Our target was 2-amino-4-hydroxy-6-hydroxymethyldihydropteridine pyrophosphokinase, an enzyme of folate synthesis, from Gammaproteobacteria.

Here is its sequence: MTQVYLGLGSNIEPEHHLALGLARLSQDYPLLAVSPWYRSPAMGFDGPDFINLAVLIECPDDVGTLAADLKQLETEFGRTPDAVKYSSRALDIDILLFGDAVGEFAGLQLPRTDIRQCAFVLRPLLDIHPQGTDPQTGARLADYWPLLASQPLYPVGR

We began with this three-helix minibinder of 65 residues: ENYRKVDYKPFENLARLLREAGMNFTVEELAAEMQAFEEYQYLLARGNPGDIEAFFKRYRAWRAR

Here is the predicted structure of the unmutated complex.
């Protein structure tokens, strides 16, 4: 079993699709932690706000098998009533960290580069992995935060 | 009858994790989301346009609550 951090995001009815996404994911993988949820504005255009979160799962499969399973799950969310209406996927799921894996696996870069670039990825990840290190660089993930903290990001509550 | 009723018991852990994250979803709400999703996927697999349209009407009404 490998501990895996996933990033989830939605800008189509996001409170419903993220709750559904977590419920659906929990049928295939044990969920060990779920982060606070965060809203961010659509950058550079008039679009709905995104909501993002991070989740920690236990995974018995290799990276390639997990990636294929997550792609299939995203495809299911491209077929929800709201997603069909907008011709888009209602849920994005990204592998952020797969244990200590470093490199390219099944066409995916691990650790995911967005960890170092996007507050909407790093903030939720840090909330459930505050002592985490980047296996590629050896840096503490928390040390990346000052570079991203100016990006607009707002906590969500329900 | 051909449609599985989603057992809400497996969502107790998720509801707890979500509450700890500041997102108060009940087990019943999580089960209802999954039940609607399972029904929709079942209808898509059958390919009946009339049943799918009827589901859209119910689903939108349910989501508006």
């Amino acid at each position: 079993m490998t501990q895996v951090y996933l990033g989830l995001g939605s800008n189509i009815e996001p409170e419903h699709h993220l709750a559904l996404g977590l419920a659906r994911l929990s049928q295939d993988y044990p969920l060990l932690a779920v982060s606070p949820w965060y809203r961010s504005p659509a950058m550079g255009f008039d679009g709905p706000d995104f909501i993002n979160l991070a989740v920690l799962i236990e995974c018995p499969d290799d990276v390639g098998t997990l990636a294929a399973d997550l792609k299939q799950l995203e495809t299911e969310f491209g077929r929800t009533p709201d997603a069909v209406k907008y011709s888009s996927r209602a849920l994005d799921i990204d592998i952020l960290l797969f244990g200590d894996a470093v490199g390219e696996f099944a066409g995916l870069q691990l650790p995911r580069t967005d960890i170092r670039q996007c507050a909407f990825v790093l903030r939720p990840l840090l909330d459930i992995h505050p002592q985490g290190t980047d296996p590629q660089t050896g840096a503490r993930l928390a040390d990346y935060w000052p570079l991203l903290a100016s990006q607009p990001l707002y906590p969500v509550g329900r | 009858e051909n449609y599985r009723k989603v057992d809400y018991k497996p969502f107790e852990n998720l509801a707890r994790l979500l509450r700890e994250a500041g997102m108060n979803f009940t087990v019943e709400e999580l089960a209802a989301e999954m039940q609607a999703f399972e029904e929709y996927q079942y209808l898509l697999a059958r390919g009946n346009p009339g049943d799918i349209e009827a589901f859209f009407k119910r689903y939108r009404a349910w989501r508006a609550r």

The site centred on a target helix running from about Glu15 to Asp28. On one side lay the target's Leu31 to Trp37 stretch and its tail, ending at Arg158. On the other lay Glu76, Phe77 and a loop carrying Arg79, Thr80 and Pro81.

Each round mutated the best design so far, which I'll call the parent. Every structure and every verdict on binding came from prediction, not measurement.

## Round 1: Leu17Gln and Met34Leu

Bearing Leu17Gln and Met34Leu, the binder was predicted to hold the target with about unchanged strength. In its first helix, Leu17 had rested against target residues Leu31 through Val34. Glutamine still touched Val34 and hydrogen-bonded to the backbone of Leu31 and Leu32, perhaps repaying the lost packing. In the binder's second helix, Leu34 stayed on target Arg24 and exchanged Ala23 for Gln27. We kept the parent.

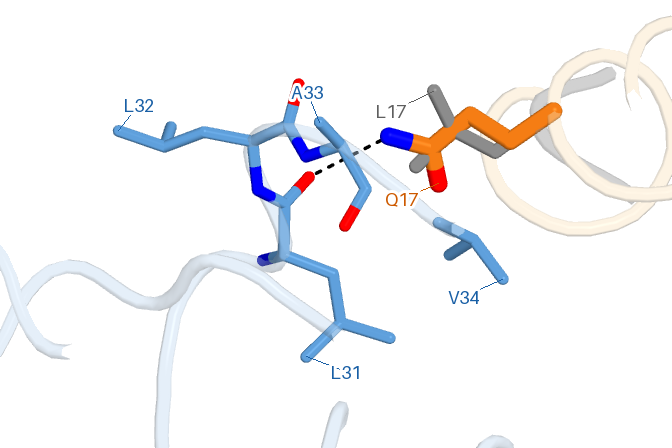
Leu17Gln, with the old side chain in gray, the new one in orange, and target Leu31 through Val34 in blue. The close-ups each come from a single predicted structure, whose polar contacts are dashed; the text goes by what most predictions agree on, which may be fewer bonds.

## Round 2: Leu14Trp and Leu17Ile

As a result of Leu14Trp and Leu17Ile, a great deal of predicted affinity was lost. The binder's Leu14 had nestled against target Leu22 and Ala23, while its Leu17 covered the nearby strand. The variant could not be placed reliably, so there were no new contacts to read. Tryptophan may have been too large, or the β-branched isoleucine may have suited the first helix poorly. Neither was kept.

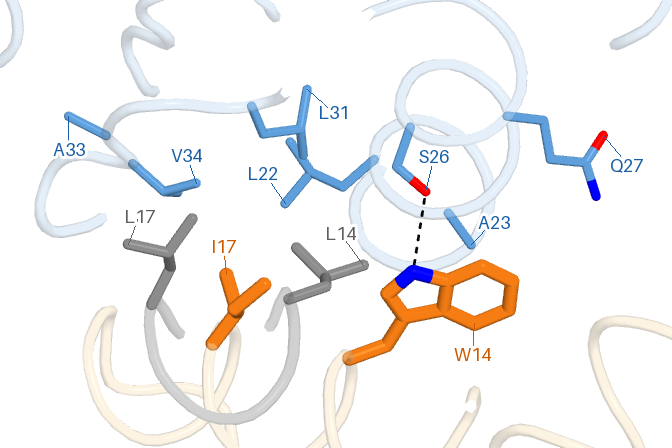
Leu14Trp and Leu17Ile, with target Leu22, Ala23, Leu31 and Val34.

## Round 3: Phe37Ile

Phe37Ile was, by prediction, a probable wash. From the binder's second helix, the ring had reached target Leu20, Glu76, Phe77 and Thr80, and isoleucine retained only Leu20 and Thr80. Elsewhere, binder Leu44 left target Arg79, while binder Asp7 and Pro10 picked up target Gln27 and Ser26. A smaller hydrophobic residue apparently sufficed, but the parent stayed.

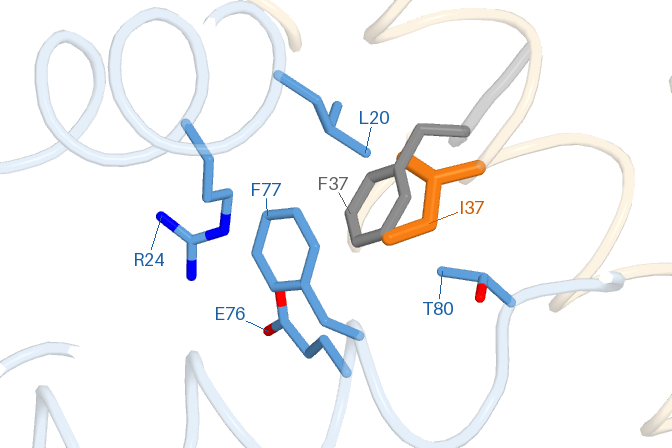
Phe37Ile among target Leu20, Glu76, Phe77 and Thr80.

## Round 4: Met23Ser and Leu30Val

After Met23Ser and Leu30Val, the modelled interface was plausibly less stable. Met23, in the binder's first connecting loop, had lain across target Trp37 and Val156 through Arg158. Serine only grazed Arg158, and binder Gly22 and Asn24 lost backbone hydrogen bonds to that residue. Binder position 30 made little contact either way, so I suspect the loss of a side chain that steadied the target's tail, though the mutations were not separated. We dropped both.

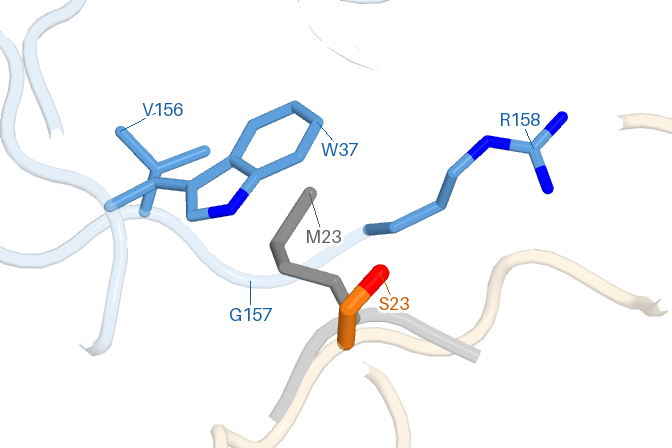
Met23Ser beside target Trp37, Val156, Gly157 and Arg158.

## Round 5: Gln41Arg and Arg60Ala

For the variant with Gln41Arg and Arg60Ala, computed binding was little different. In the binder's second helix, Arg41 turned a glancing contact with target Glu76 into a salt bridge, but also approached the positive target Arg24. In the third helix, Ala60 removed a positive charge near target Lys85 and made no lasting contact. Attraction and repulsion may have cancelled, and the parent remained.

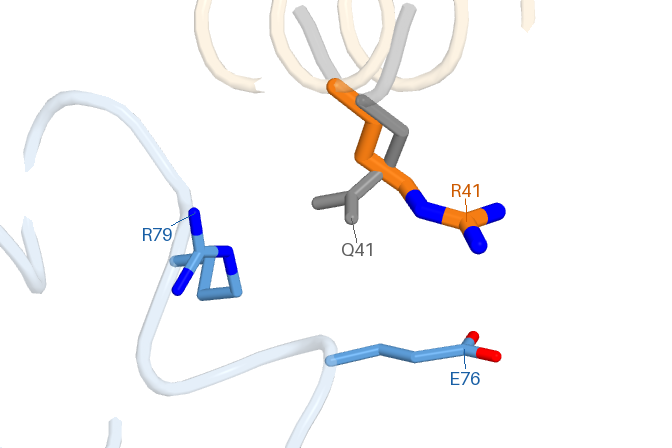
Gln41Arg with target Glu76 and Arg79.

## Round 6: Met34Leu and Phe56Glu

Swapping in Met34Leu and Phe56Glu left us with a stronger predicted binder, which became the parent. Where binder Met34 had touched target Ala23 and Arg24, leucine also reached Leu20 and Gln27. In the binder's third helix, Glu56 gave up most of phenylalanine's contact with target Pro81. Binder Asp7 and Pro10 also engaged the central target helix.

It is tempting to credit leucine's snug fit. But Met34Leu had brought no net gain alongside Leu17Gln, so either that partner masked a benefit or Phe56Glu contributed here.

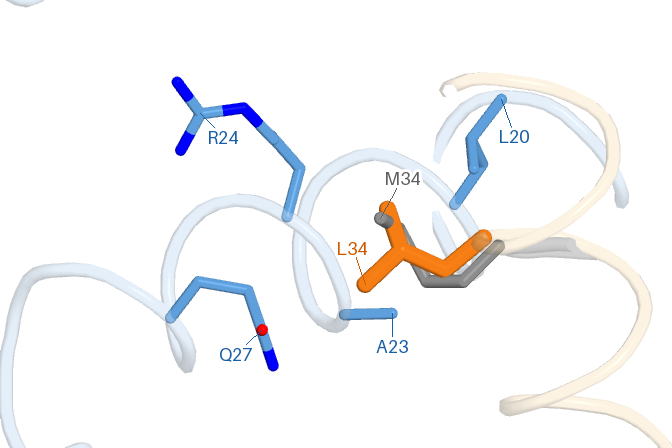
Met34Leu facing target Leu20, Ala23, Arg24 and Gln27.

## Round 7: Leu44Asp and Glu56Thr

Carrying Leu44Asp and Glu56Thr, the binder was predicted to bind far less strongly. Leu44, late in its second helix, had leaned on target Arg79, and its Glu56 had brushed target Pro81. Neither replacement held a contact, and the whole binder shifted, losing contacts with target Ser26 and Gln27. You might expect aspartate to pair with arginine, but arginine also offers a hydrocarbon stem, which leucine may have suited better. We discarded the pair.

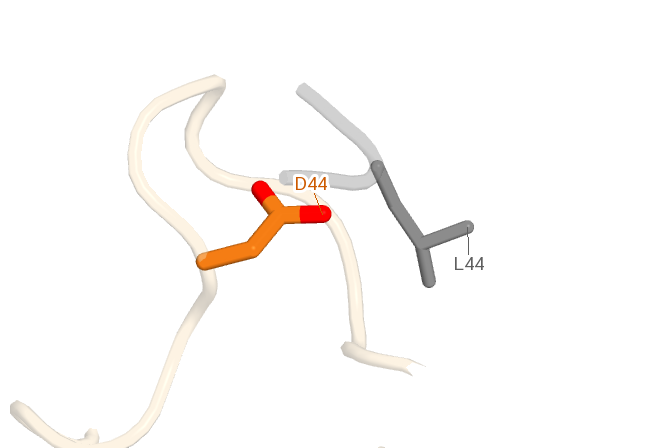
Leu44Asp, with the old binder laid onto the new pose and no target residue near enough to draw.

## Round 8: Tyr40Ile

With Tyr40Ile, predicted affinity toward the target was lost. Tyr40, on the binder's second helix, had spread across target Arg79, Thr80 and Pro81, whereas isoleucine found no steady partner. This mutation came alone, so the cost belonged to it. Hydrophobicity was seemingly not enough without the reach of a broad ring, and we kept tyrosine.

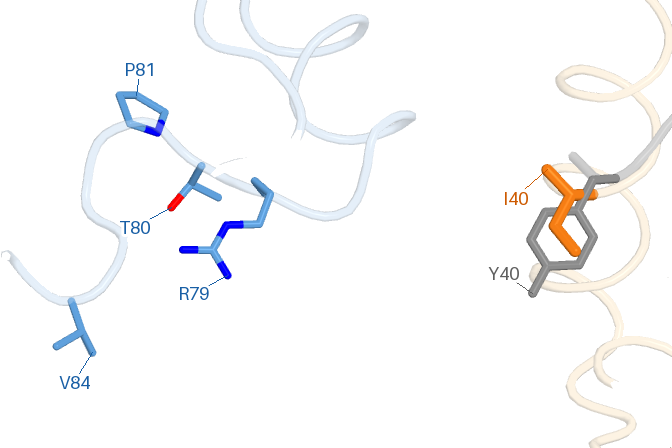
Tyr40Ile near target Arg79, Thr80, Pro81 and Val84.

## Round 9: Glu38Phe

The computed verdict on Glu38Phe was a probable improvement. Glu38, also on the binder's second helix, had formed a salt bridge with target Arg24. Phenylalanine instead lay against Arg24 and Gln27. The gain came despite losses elsewhere, including the hydrogen bond from binder Glu33 to target His16. Salt bridges often earn little when water competes for the charges, so covering those long side chains may have been worth more. This became the parent.

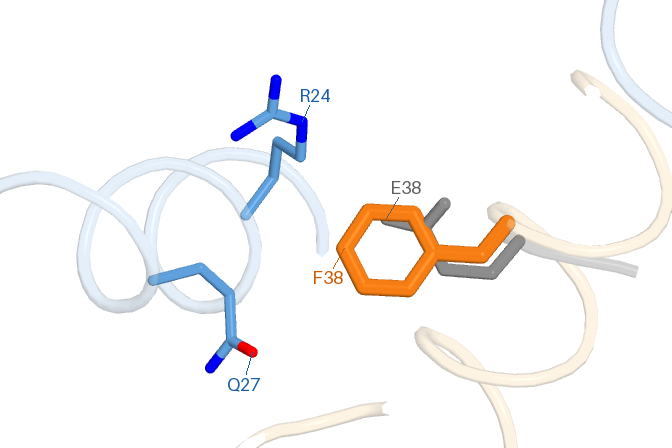
Glu38Phe with target Arg24 and Gln27.

## Round 10: Tyr40Asp and Gln41Lys

After Tyr40Asp and Gln41Lys, the predicted interface looked far less stable. Binder Asp40 lost tyrosine's hydrogen bond to target Arg79 and all its packing along that loop. Binder Lys41, like the glutamine before it, touched target Glu76 and hydrogen-bonded to its backbone. Together with round 8, that pointed toward the missing tyrosine, although lysine could have shared the blame. The parent stood.

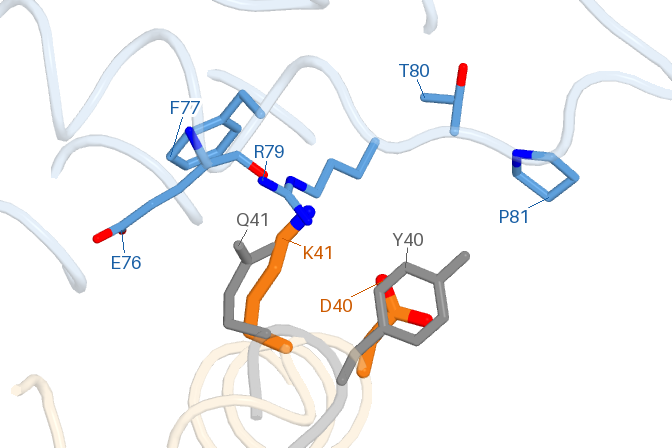
Tyr40Asp and Gln41Lys, with target Glu76, Phe77 and Arg79 through Pro81.

## Round 11: Met23Gln

The Met23Gln variant was computed to bind much as its parent did. In this parent, the binder's Met23 touched target Glu15, Trp37 and Val156. Glutamine stayed on Trp37 and hydrogen-bonded to the backbone of Val156. Set beside the earlier serine, this suggested that length mattered more here than a strictly nonpolar tip. Methionine stayed.

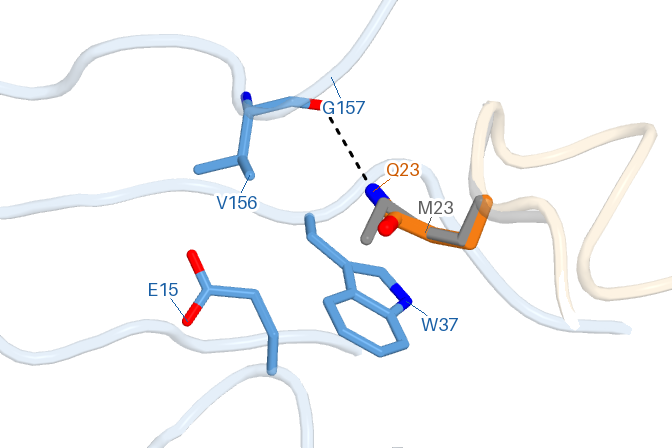
Met23Gln among target Glu15, Trp37, Val156 and Gly157.

## Round 12: Leu30Tyr and Ile52Trp

Introducing Leu30Tyr and Ile52Trp gave a weaker predicted binder. On the binder's second helix, Leu30 had only skimmed target Ala19, while tyrosine pressed against Ala19 and Leu20. On its third helix, Trp52 lost isoleucine's faint contact with target Arg79. Binder Met23 also left target Glu15. These contacts did not readily explain the decline, though either large ring might have strained the binder's own packing. We took neither forward.

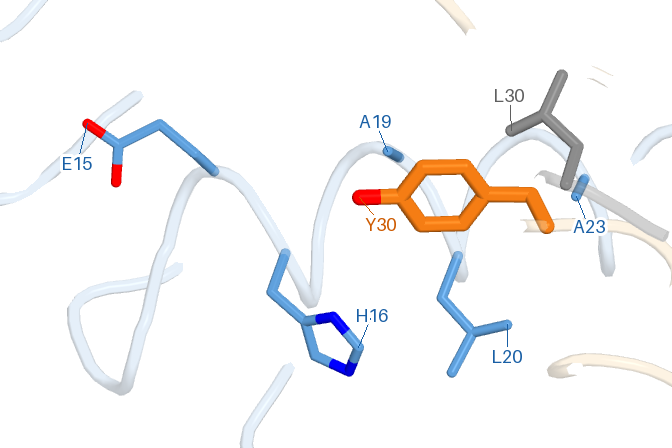
Leu30Tyr beside target His16, Ala19, Leu20 and Ala23.

## Round 13: Pro10Lys and Phe11Ile

Bearing Pro10Lys and Phe11Ile, the binder was predicted to bind more strongly, and it became the parent. Both first-helix positions kept their partners, with Lys10 on target Ser26 and Ile11 on target Ala23. The additions came elsewhere: binder Asn24 hydrogen-bonded to the backbone of target Arg158, and binder Phe25 and Leu30 met target Trp37 and Ala19, respectively. Perhaps the pair let the binder settle more comfortably.

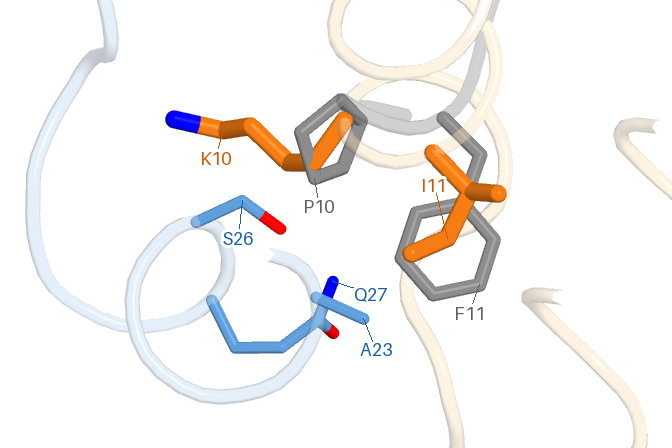
Pro10Lys and Phe11Ile, with target Ala23, Ser26 and Gln27.

## Round 14: Asp7Asn

As a result of Asp7Asn, predicted affinity was neither clearly gained nor lost. This residue, in the binder's opening loop, hydrogen-bonded to target Gln27 through its backbone both before and after. That probably explained why removing the side chain's charge mattered so little. We retained aspartate.

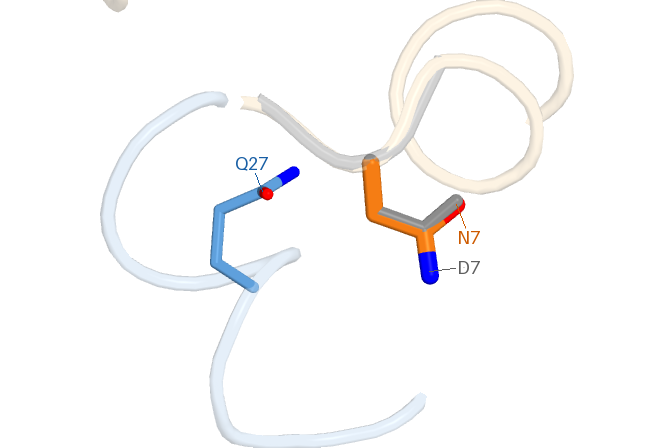
Asp7Asn next to target Gln27.

## Round 15: Lys10Pro and Arg60His

Lys10Pro with Arg60His came out as a likely wash in the prediction. The binder's restored Pro10 touched target Ser26, as lysine had. Its Arg60 had grazed target Pro81 and Ala83, and histidine hydrogen-bonded to the Pro81 backbone, while other bonds came and went. This hinted that Phe11Ile had mattered more in round 13, though histidine could have hidden a cost of proline. The parent was unchanged.

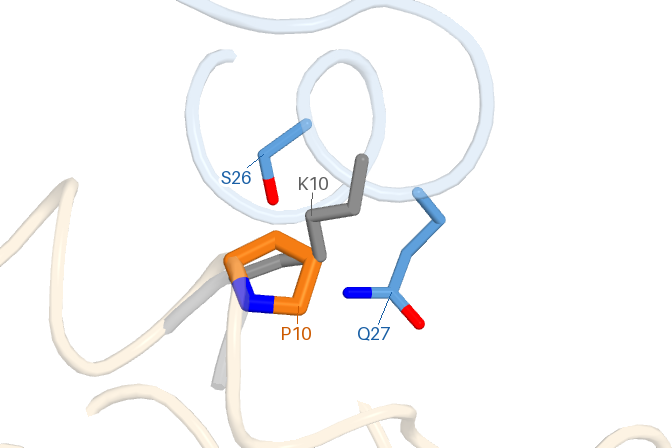
Lys10Pro beside target Ser26 and Gln27.

## Round 16: Gln41Asn and Tyr59Lys

The modelled interface after Gln41Asn and Tyr59Lys was plausibly less stable. One carbon shorter than glutamine, binder Asn41 lost the hydrogen bond to the backbone of target Glu76. In the binder's third helix, Tyr59 had covered target Pro81 and Asp82, and lysine held neither. Binder Tyr40 also lost its grip on target Arg79 and Thr80, suggesting that these contacts supported one another. Either mutation could have been responsible, and both were dropped.

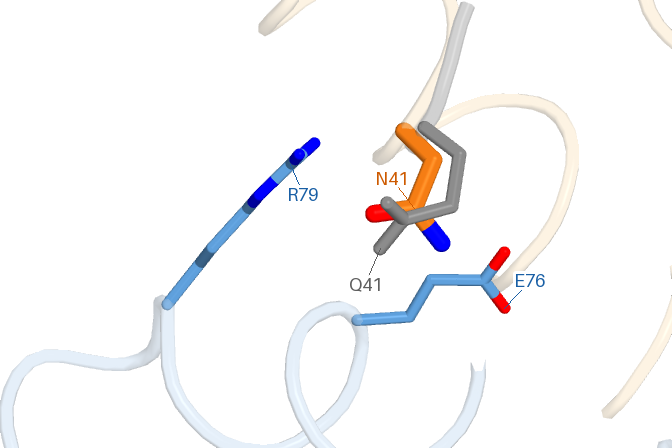
Gln41Asn with target Glu76 and Arg79.

## Round 17: Asp7Asn and Val27Ala

For the variant with Asp7Asn and Val27Ala, expected binding was about the same. Binder Asn7 again kept its backbone bond to target Gln27. Position 27, in the binder's second helix, had no steady target contact as valine or alanine, which probably made it tolerant. Binder Asn24 lost a hydrogen bond to target Arg158 without evident cost. We kept the parent.

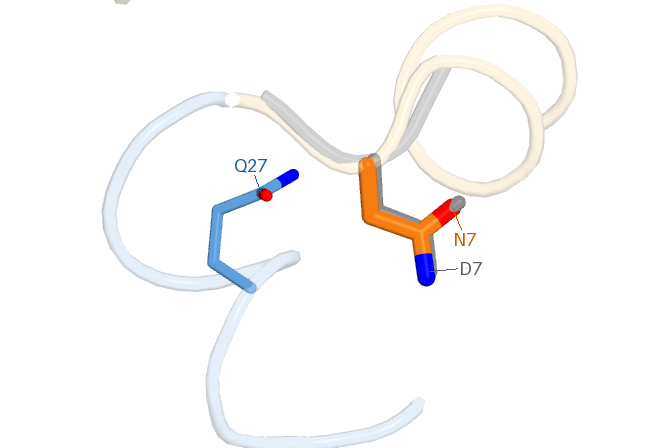
Asp7Asn and target Gln27.

## What this target wants

The best design was the one from round 13, predicted to bind far better than the start. It carried Pro10Lys, Phe11Ile, Met34Leu, Glu38Phe and Phe56Glu.

Here is its sequence: ENYRKVDYKKIENLARLLREAGMNFTVEELAAELQAFFEYQYLLARGNPGDIEAFEKRYRAWRAR

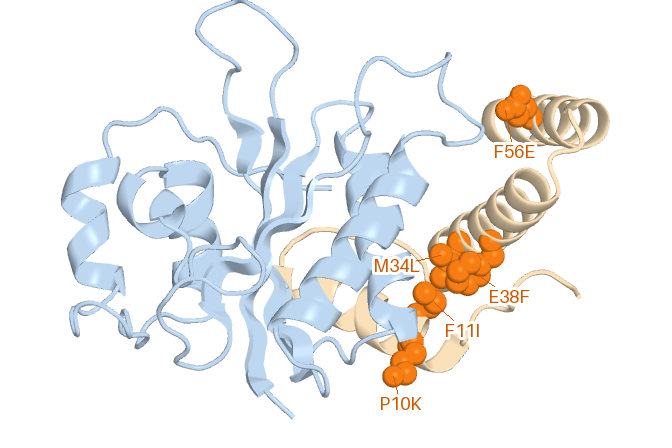
The whole final complex, with the target in pale blue, the binder in pale orange, and side chains that differ from the start as orange spheres.

Along the target's central helix and neighbouring strand, the predictions favored a hydrophobic binder face built from Ile11, Leu14, Leu17, Leu34, Phe37 and Phe38. The cleanest evidence was at binder position 38, where a ring over target Arg24 and Gln27 beat a salt bridge. Binder position 37 also accepted isoleucine.

At the target's Trp37 and tail, they favored a long side chain at binder position 23, either methionine or glutamine, with backbone hydrogen bonds from the surrounding loop. On the opposite flank, from target Glu76 to Asp82, they favored the binder's aromatic Tyr40. Paired mutations suggested support from a nonpolar Leu44, an aromatic Tyr59 and a polar side chain at 41 long enough to reach target Glu76.

The predictions argued against shortening the binder's Tyr40 to isoleucine or aspartate. Less certainly, because the mutations came in pairs, they disfavored large rings at binder positions 14, 30 and 52, short polar residues at 23, 41 and 44, and lysine at 59.